User: What surface of the target does this binder cover? The target is a DUF3297 family protein from Brevundimonas, possibly a single domain of it, and the binder is a 76-residue minibinder.

Target: MSDTLPDRLSVDPSSPFHDGELLARGIGIRFKGEEKTNVEEYCISEGWVRLALGNRVDRKGKPLTVKLQGPVEAFIKAD

Starting binder: SRDARRFIRYLFAFLETGDMKLYDRMLDIFRRNDRRSVKRMIREARRAVRRVDPSAEDSAEQVFNALLYQVGYDND

Computed backbone of the complex, before any changes:
């Protein structure tokens, strides 16, 4: 149970896929086998990540992002 | 043009890898070009994506919109 990660997870507190307690544990993401540190959201079953494009924000103050398709793995960091 | 060919190469590599260095290179190209040239490069890149990898079309459009926004050419 402790190592089960959700199929979809978002850092955006307004998202229904947000889980602040899980995110506080430190979540690592691999996209096509390479770890990414700018992942705003992922979905394993649909096979995508949403990447932040630097520190710029859109009109609503949310990070500018792009969704990229490909194999996604998630894991708990630091252990 | 030389910038257009570079933009298209960086775009395909970025869509494959998500490597932010490639995104930054595309942004640098847009910053040194005027609105008309940037819009032309986007049209050429859109055609290339549709021909080579249509499944990446939505991702490419998101990249175009983000780059345009960051250089202030997203109006009109």
């Amino acid at each position: 149970m402790s190592d089960t990660l959700p199929d979809r997870l978002s850092v955006d507190p307004s998202s229904p896929f947000h889980d602040g307690e899980l995110l506080a544990r430190g979540i690592g993401i691999r996209f096509k086998g390479e770890e990414k540190t700018n992942v705003e959201e992922y979905c394993i079953s649909e096979g995508w990540v949403r990447l932040a494009l630097g520190n710029r924000v859109d009109r609503k103050g949310k990070p500018l992002t792009v969704k990229l398709q490909g194999p996604v793995e998630a894991f708990i960091k630091a252990d | 043009s030389r910038d257009a060919r570079r933009f298209i190469r960086y775009l395909f590599a970025f869509l494959e890898t998500g490597d932010m260095k490639l995104y930054d290179r595309m942004l640098d190209i847009f910053r040194r070009n005027d609105r008309r040239s940037v819009k032309r490069m986007i049209r050429e890149a859109r055609r290339a994506v549709r021909r080579v990898d249509p499944s990446a079309e939505d991702s490419a459009e998101q990249v175009f919109n983000a780059l345009l926004y960051q250089v202030g050419y997203d109006n009109d």

Advisor: It covers a patch of strands and loops. The target offers hydrophobic side chains at L53, L64 and V66, bordered by the positively charged K32, K36, R56 and R59. The binder meets them mainly with helices 1, 2 and 4. Every structure and binding effect here is a computed estimate, and none is a measurement. Each step is compared with the template, the best design up to that point.

User: The first step is D19E+Q62V+Q70D. The binder's loop residue D19 grazes target K36. On helix 4, Q62 rests on V66 and hydrogen-bonds to the K67 backbone, while Q70 lies against R56 and L64. Suppose these substitutions are introduced. What happens to binding?

Advisor: It is predicted to weaken greatly, so the starting binder stays the template. E19 and D70 form salt bridges with K36 and R56, but E19 also nears the like-charged target E34. V62 touches L64 and lacks the backbone bond, and binder Y69 loses its hold on V57, D58 and L64. Those losses may outweigh the new bridges, though no single substitution can be blamed.

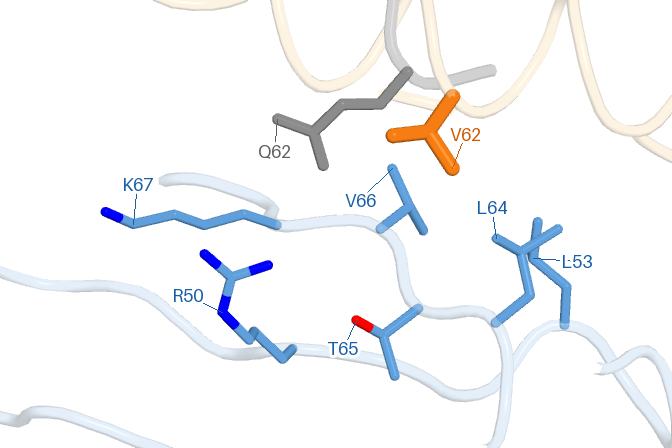
Q62V beside target R50, L64, V66 and K67, with the old side chain gray, the new one orange and target residues blue. Throughout, dashed lines are the polar contacts of just the one model drawn; the text counts only contacts that most of the models share.

User: Might Q62E alone, changing that same neighbor of V66 and K67, be expected to bind more poorly?

Advisor: No, it is predicted to bind better, and it becomes the template. E62 keeps both contacts and adds a salt bridge to target R50. Binder F14 also gains packing on L68, and A66 on L64. Glutamate has nearly glutamine's shape, so it probably adds a complementary charge without spoiling the fit.

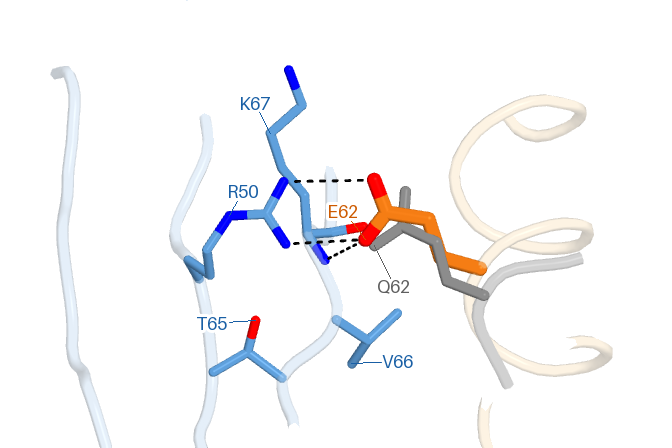
Q62E with target R50, V66 and K67.

User: S55, on helix 4, only brushes target Q69. With S55G, does the binder become less sticky?

Advisor: No, it is modelled as about equally sticky, and the template is unchanged. G55 makes no lasting contact, which suggests the serine contributes little.

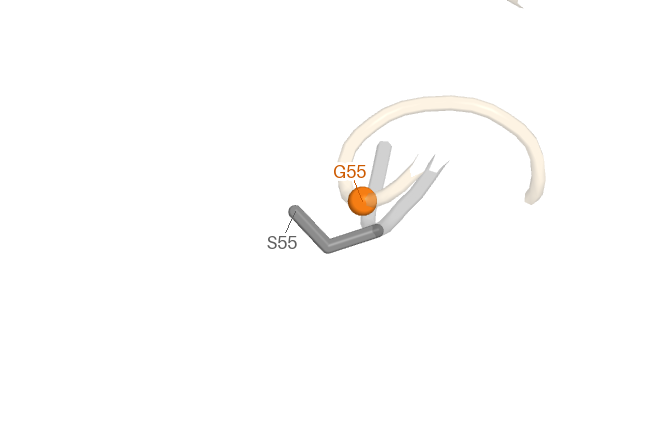
S55G, with no target residue near enough to draw.

User: E16, on helix 1, packs against target K32 and forms a salt bridge with it. L22 and D24, on helix 2, have no stable target contacts. After E16D+L22Y+D24E, does the binder attach better?

Advisor: Yes, better attachment is predicted, and all three join E62 in the template. D16 keeps the bridge and makes a backbone hydrogen bond to K32, Y22 stays off the target, and E24 forms a salt bridge with R56. Glutamate's extra reach is a plausible explanation, but the substitutions arrive together, so the credit is uncertain.

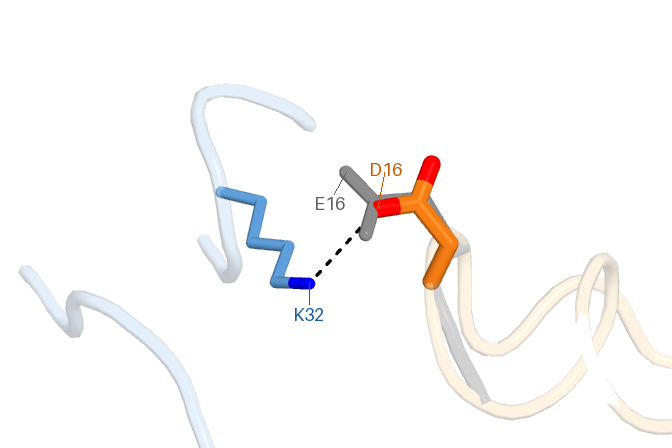
E16D with target K32.

User: E62 now engages target R50, V66 and K67. If E62Q is made, does binding suffer?

Advisor: Yes, heavily in the prediction, so E62 stays. Glutamine retains the V66 packing and K67 backbone bond but loses the R50 bridge, and binder V63 slips off V66. Since the shape hardly changes, the negative charge appears to be what matters.

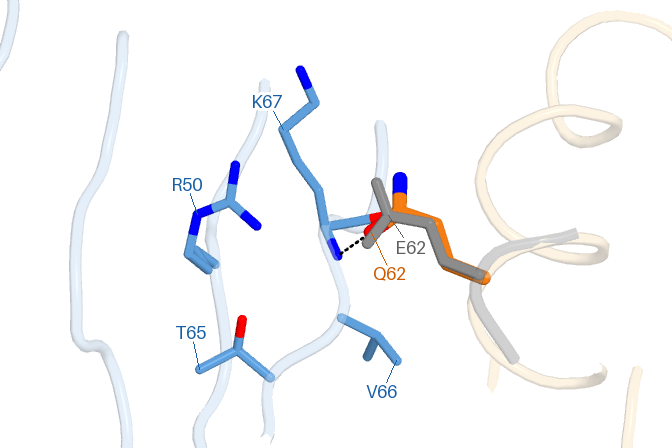
E62Q with target R50, V66 and K67.

User: Y23, on helix 2, lies against target L53. Suppose Y23K is introduced. What happens?

Advisor: Binding is expected to weaken sharply, and the template keeps Y23. Lysine still touches L53 and hydrogen-bonds to its backbone, but the E24 bridge to R56 disappears, as does the packing of binder F14 and S59 on L68. A flexible chain probably covers leucine less well than a ring, and its positive charge may be unwelcome near R56.

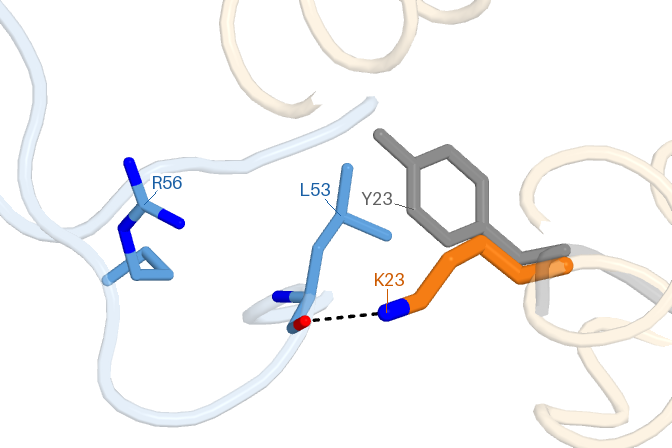
Y23K with target L53 and R56.

User: Might Y23T, at that same contact with L53, bind more poorly than the template?

Advisor: Yes, poorer binding is expected, though the drop is smaller than with lysine, and it is not kept. Threonine hardly reaches L53, and binder F14 loses its packing on V66. The small side chain seems unable to fill the ring's place.

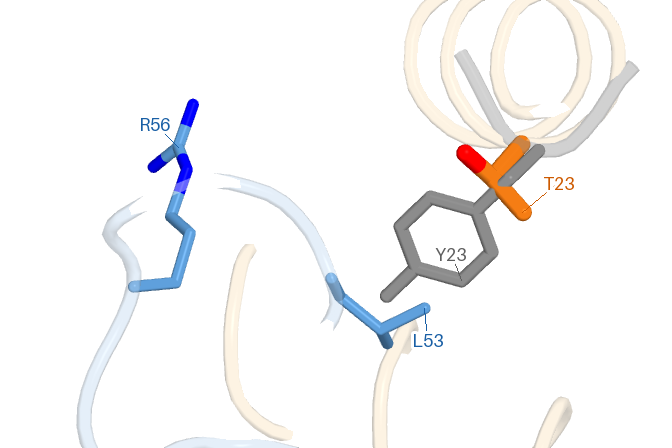
Y23T with target L53 and R56.

User: L27, also on helix 2, skims target R56. Does L27E make the binder less sticky?

Advisor: No, predicted stickiness is about the same, so the template stands. E27 forms a salt bridge with R56 while E24 loses its own. The arginine apparently just changes partners.

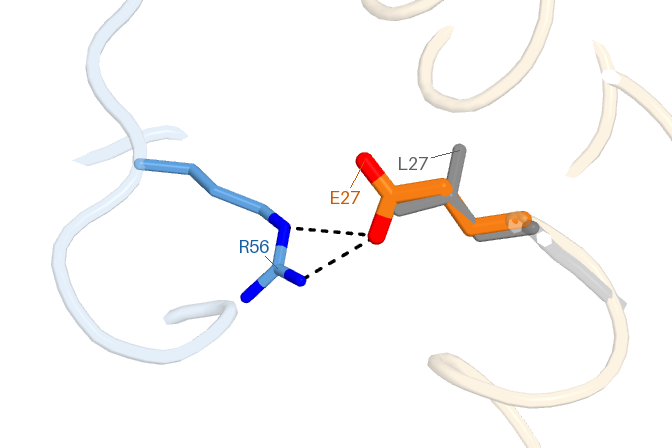
L27E with target R56.

User: D16 has a salt bridge and a backbone hydrogen bond with target K32. After D16Q, does the binder attach better?

Advisor: No, it is computed to attach about as before, and D16 stays. Glutamine hydrogen-bonds to K32 without the charge pairing, so a neutral polar contact seems sufficient here.

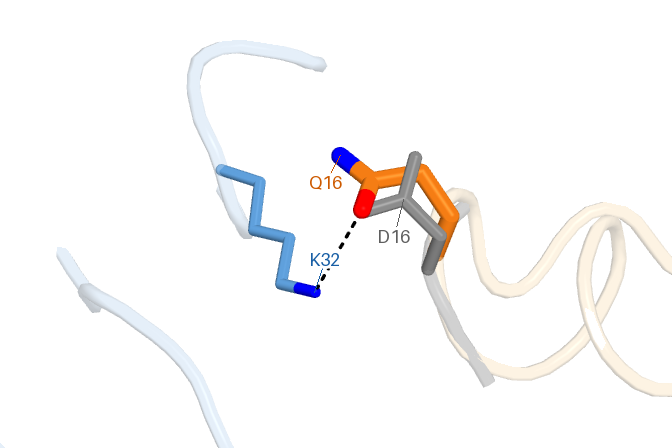
D16Q with target K32.

User: F14, on helix 1, packs against target V66 and L68, while M20 and Y23 on helix 2 share L53. If F14I+M20Y+Y23I is made, does binding suffer?

Advisor: Yes, a large loss is predicted, and none is carried forward. I14 only grazes L68. Y20 lies on L53 and G54, and I23 still meets L53, but binder Y69 lets go of V57 and L64. Trading the rings at 14 and 23 for smaller, branched side chains may loosen the hydrophobic fit, although Y20 could contribute too.

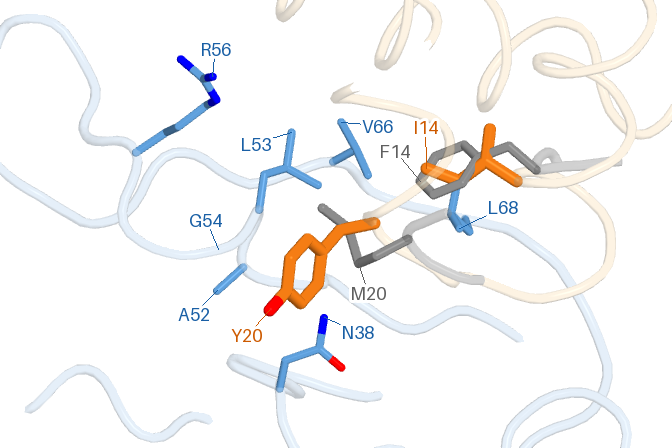
M20Y and F14I with target L53, G54, V66 and L68.

User: E62 pairs with target R50, its neighbor V63 rests on V66, and loop residue Y73 has no lasting contact. Suppose E62Q+V63T+Y73W is introduced. What happens?

Advisor: Binding is predicted to weaken, so the template holds. The R50 bridge is gone, T63 scarcely meets V66, and W73 finds no partner. The lost charge is the likely cause, given E62Q alone, but the contacts do not explain why this combination does less harm.

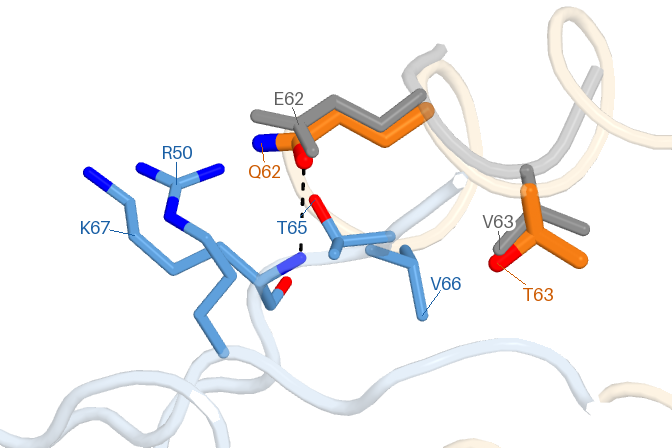
E62Q and V63T with target R50, V66 and K67.

User: Might D16S, at the salt bridge with target K32, be expected to bind more poorly?

Advisor: No, predicted binding is similar, and the template is unchanged. Serine retains the backbone hydrogen bond to K32, although binder S59 and V63 lose packing on L68 and V66. As with glutamine, the charge looks dispensable.

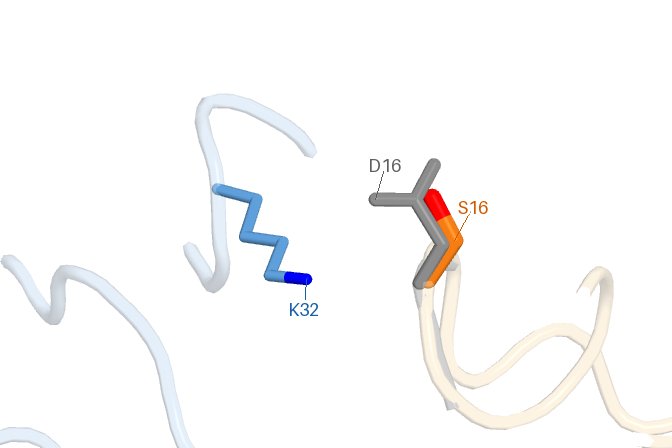
D16S with target K32.

User: With E62R, replacing the glutamate that holds target R50 and the K67 backbone, is the binder less sticky?

Advisor: Yes, far less in the model, so E62 remains. Arginine keeps only the V66 packing, and the E24 bridge to R56 also goes. A long positive side chain presumably suits neither R50 nor the geometry of the backbone bond.

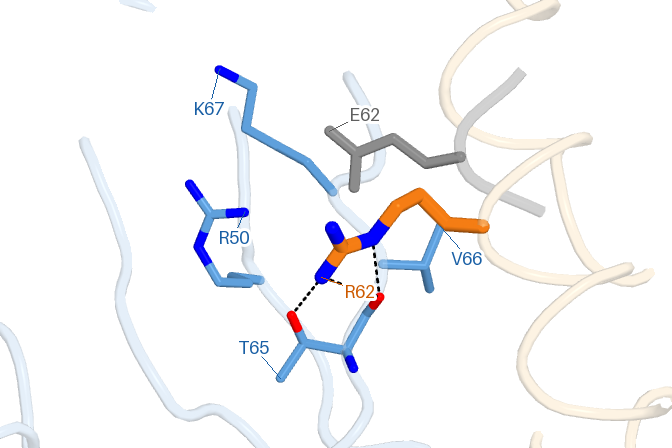
E62R with target R50, V66 and K67.

User: F14 sits against target V66 and L68. After F14Q, does the binder attach better?

Advisor: No, it is predicted to attach much less well, and F14 stays. Glutamine makes only glancing contact with either residue. This lone substitution suggests that the patch needs a large nonpolar partner, and new contacts from binder Y23 and Q70 to R56 do not compensate.

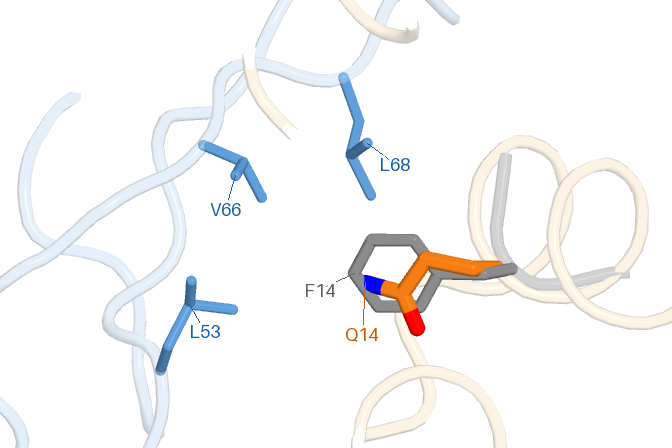
F14Q with target L53, V66 and L68.

User: Y23 covers target L53 and V63 touches V66. S59, on helix 4, hydrogen-bonds to the K67 backbone and packs on L68. If Y23L+S59D+V63L is made, does binding suffer?

Advisor: Yes, severely in the prediction, and the template stands. The binder adopts a different pose, with L23 on V66 and K67, L63 on L53, and D59 in a salt bridge with R56. The original fit is probably disrupted, but the responsible substitution cannot be singled out.

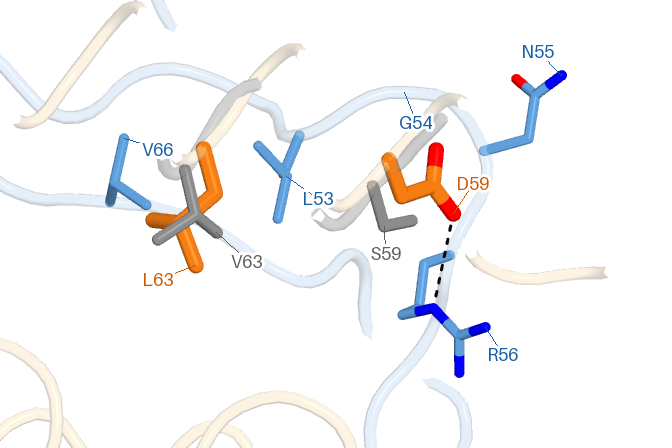
S59D and V63L, with the old binder laid onto the new pose, beside target L53, R56 and V66.

User: L15, on helix 1, lightly touches target F31, K32 and L68. D16 pairs with K32, and Y23 rests on L53. Suppose L15Y+D16Y+Y23E is introduced. What happens?

Advisor: Weaker binding is expected, so none is kept. Both new tyrosines make backbone hydrogen bonds to K32, Y15 packs on Q69, and E23 still touches L53. However, the salt bridges to K32 and R56 are lost. Removing the ring at 23 is a reasonable suspect given the single substitutions there, though this step does not isolate it.

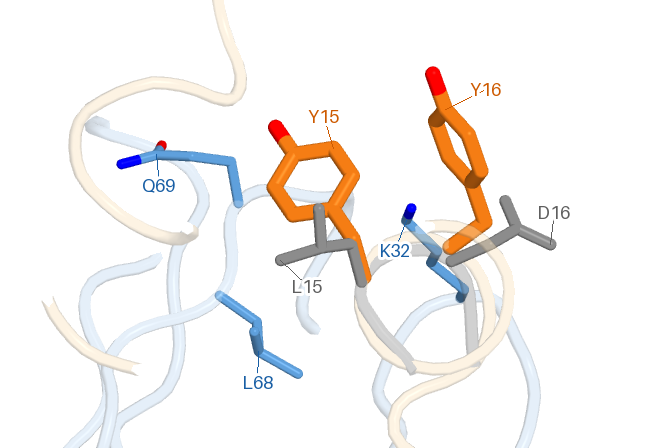
L15Y and D16Y with target K32, L68 and Q69.

User: D19 grazes target K36, E62 pairs with R50, and Q70 lies on R56 and L64. Might D19Y+E62R+Q70D bind more poorly?

Advisor: Yes, much poorer binding is predicted, and the template holds. Y19 packs on target E34 and K36, and D70 bridges to R56 while leaving L64. R62 puts a positive charge beside R50. E62R alone causes a similar predicted loss, so it could account for this one.

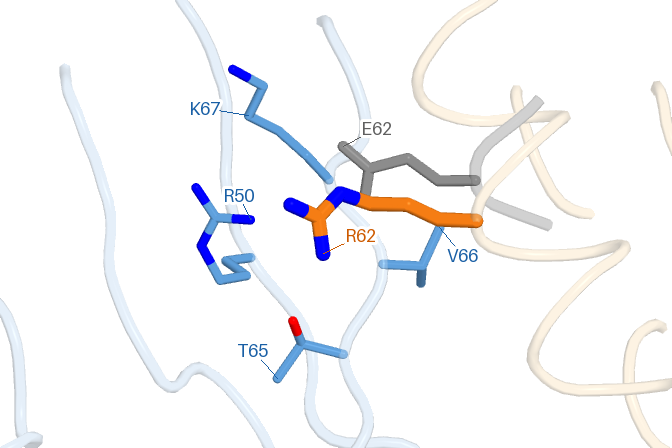
E62R with target R50, V66 and K67.

User: M20 packs against target L53. With M20I, does the binder become less sticky?

Advisor: No, it is modelled as about equally sticky, and M20 stays. Isoleucine also packs on L53, and binder F14 gains contact there. Either nonpolar side chain seems adequate.

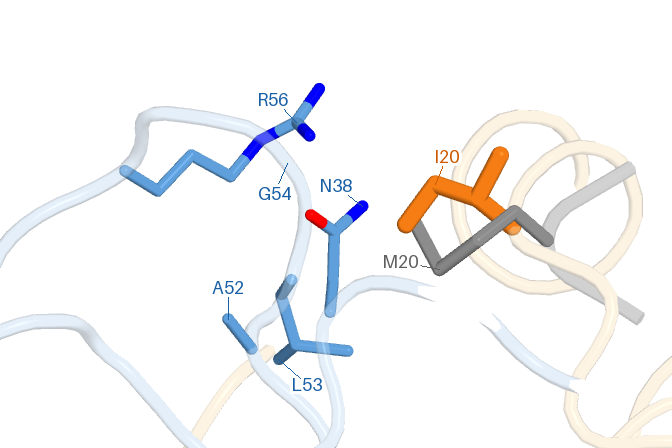
M20I with target A52, L53 and G54.

User: T17, on helix 1, makes a backbone hydrogen bond to target K36. After T17S, does the binder attach better?

Advisor: No, predicted attachment is about as before, so T17 stays. Serine preserves the bond, suggesting that threonine's methyl group adds little.

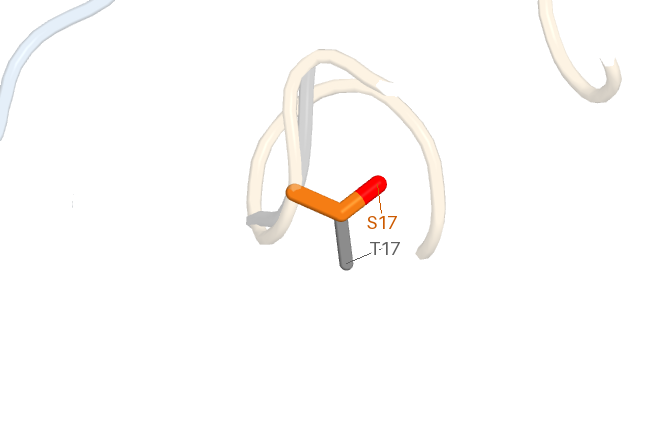
T17S, with no target residue close enough to draw.

User: Which design is best overall, and what does this target want from a binder?

Advisor: The best carries E16D+L22Y+D24E+Q62E. It is predicted to bind far better than the starting binder, with a confidently modelled interface.

Final binder: SRDARRFIRYLFAFLDTGDMKYYERMLDIFRRNDRRSVKRMIREARRAVRRVDPSAEDSAEEVFNALLYQVGYDND

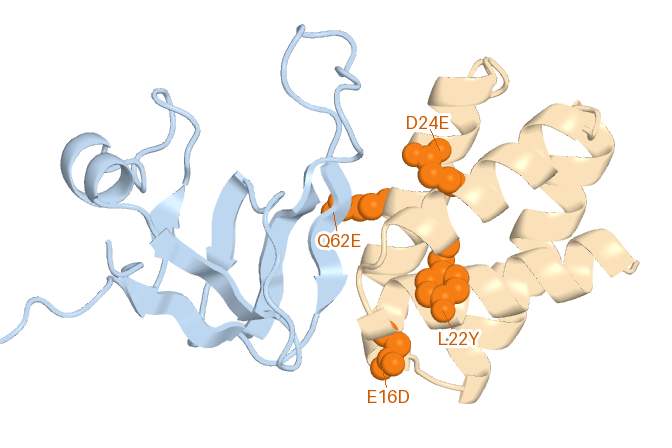
The whole final complex, with the target pale blue, the binder pale orange and side chains that differ from the start as orange spheres.

The predictions favor a hydrophobic center edged with acidic residues. Binder position 14 wants a large nonpolar side chain such as phenylalanine against target V66 and L68. Position 23 favors tyrosine against L53, supported by methionine or isoleucine at 20. The clearest charge preference is glutamate at 62, which pairs with R50 while bonding to the K67 backbone. An acid at 24 or 27 can meet R56, though adding a second brings no evident gain.

Binder S59, V63, Y69, Q70 and D74 complete the modelled interface along target L68, K67, V66, L64 and the R56 to R59 loop, but none is varied alone. Positions 16, 17 and 55 tolerate the small or polar replacements tried. The predictions argue against losing the rings at 14 and 23, neutralizing or reversing the charge at 62, and gaining peripheral salt bridges at the expense of central packing and backbone hydrogen bonds.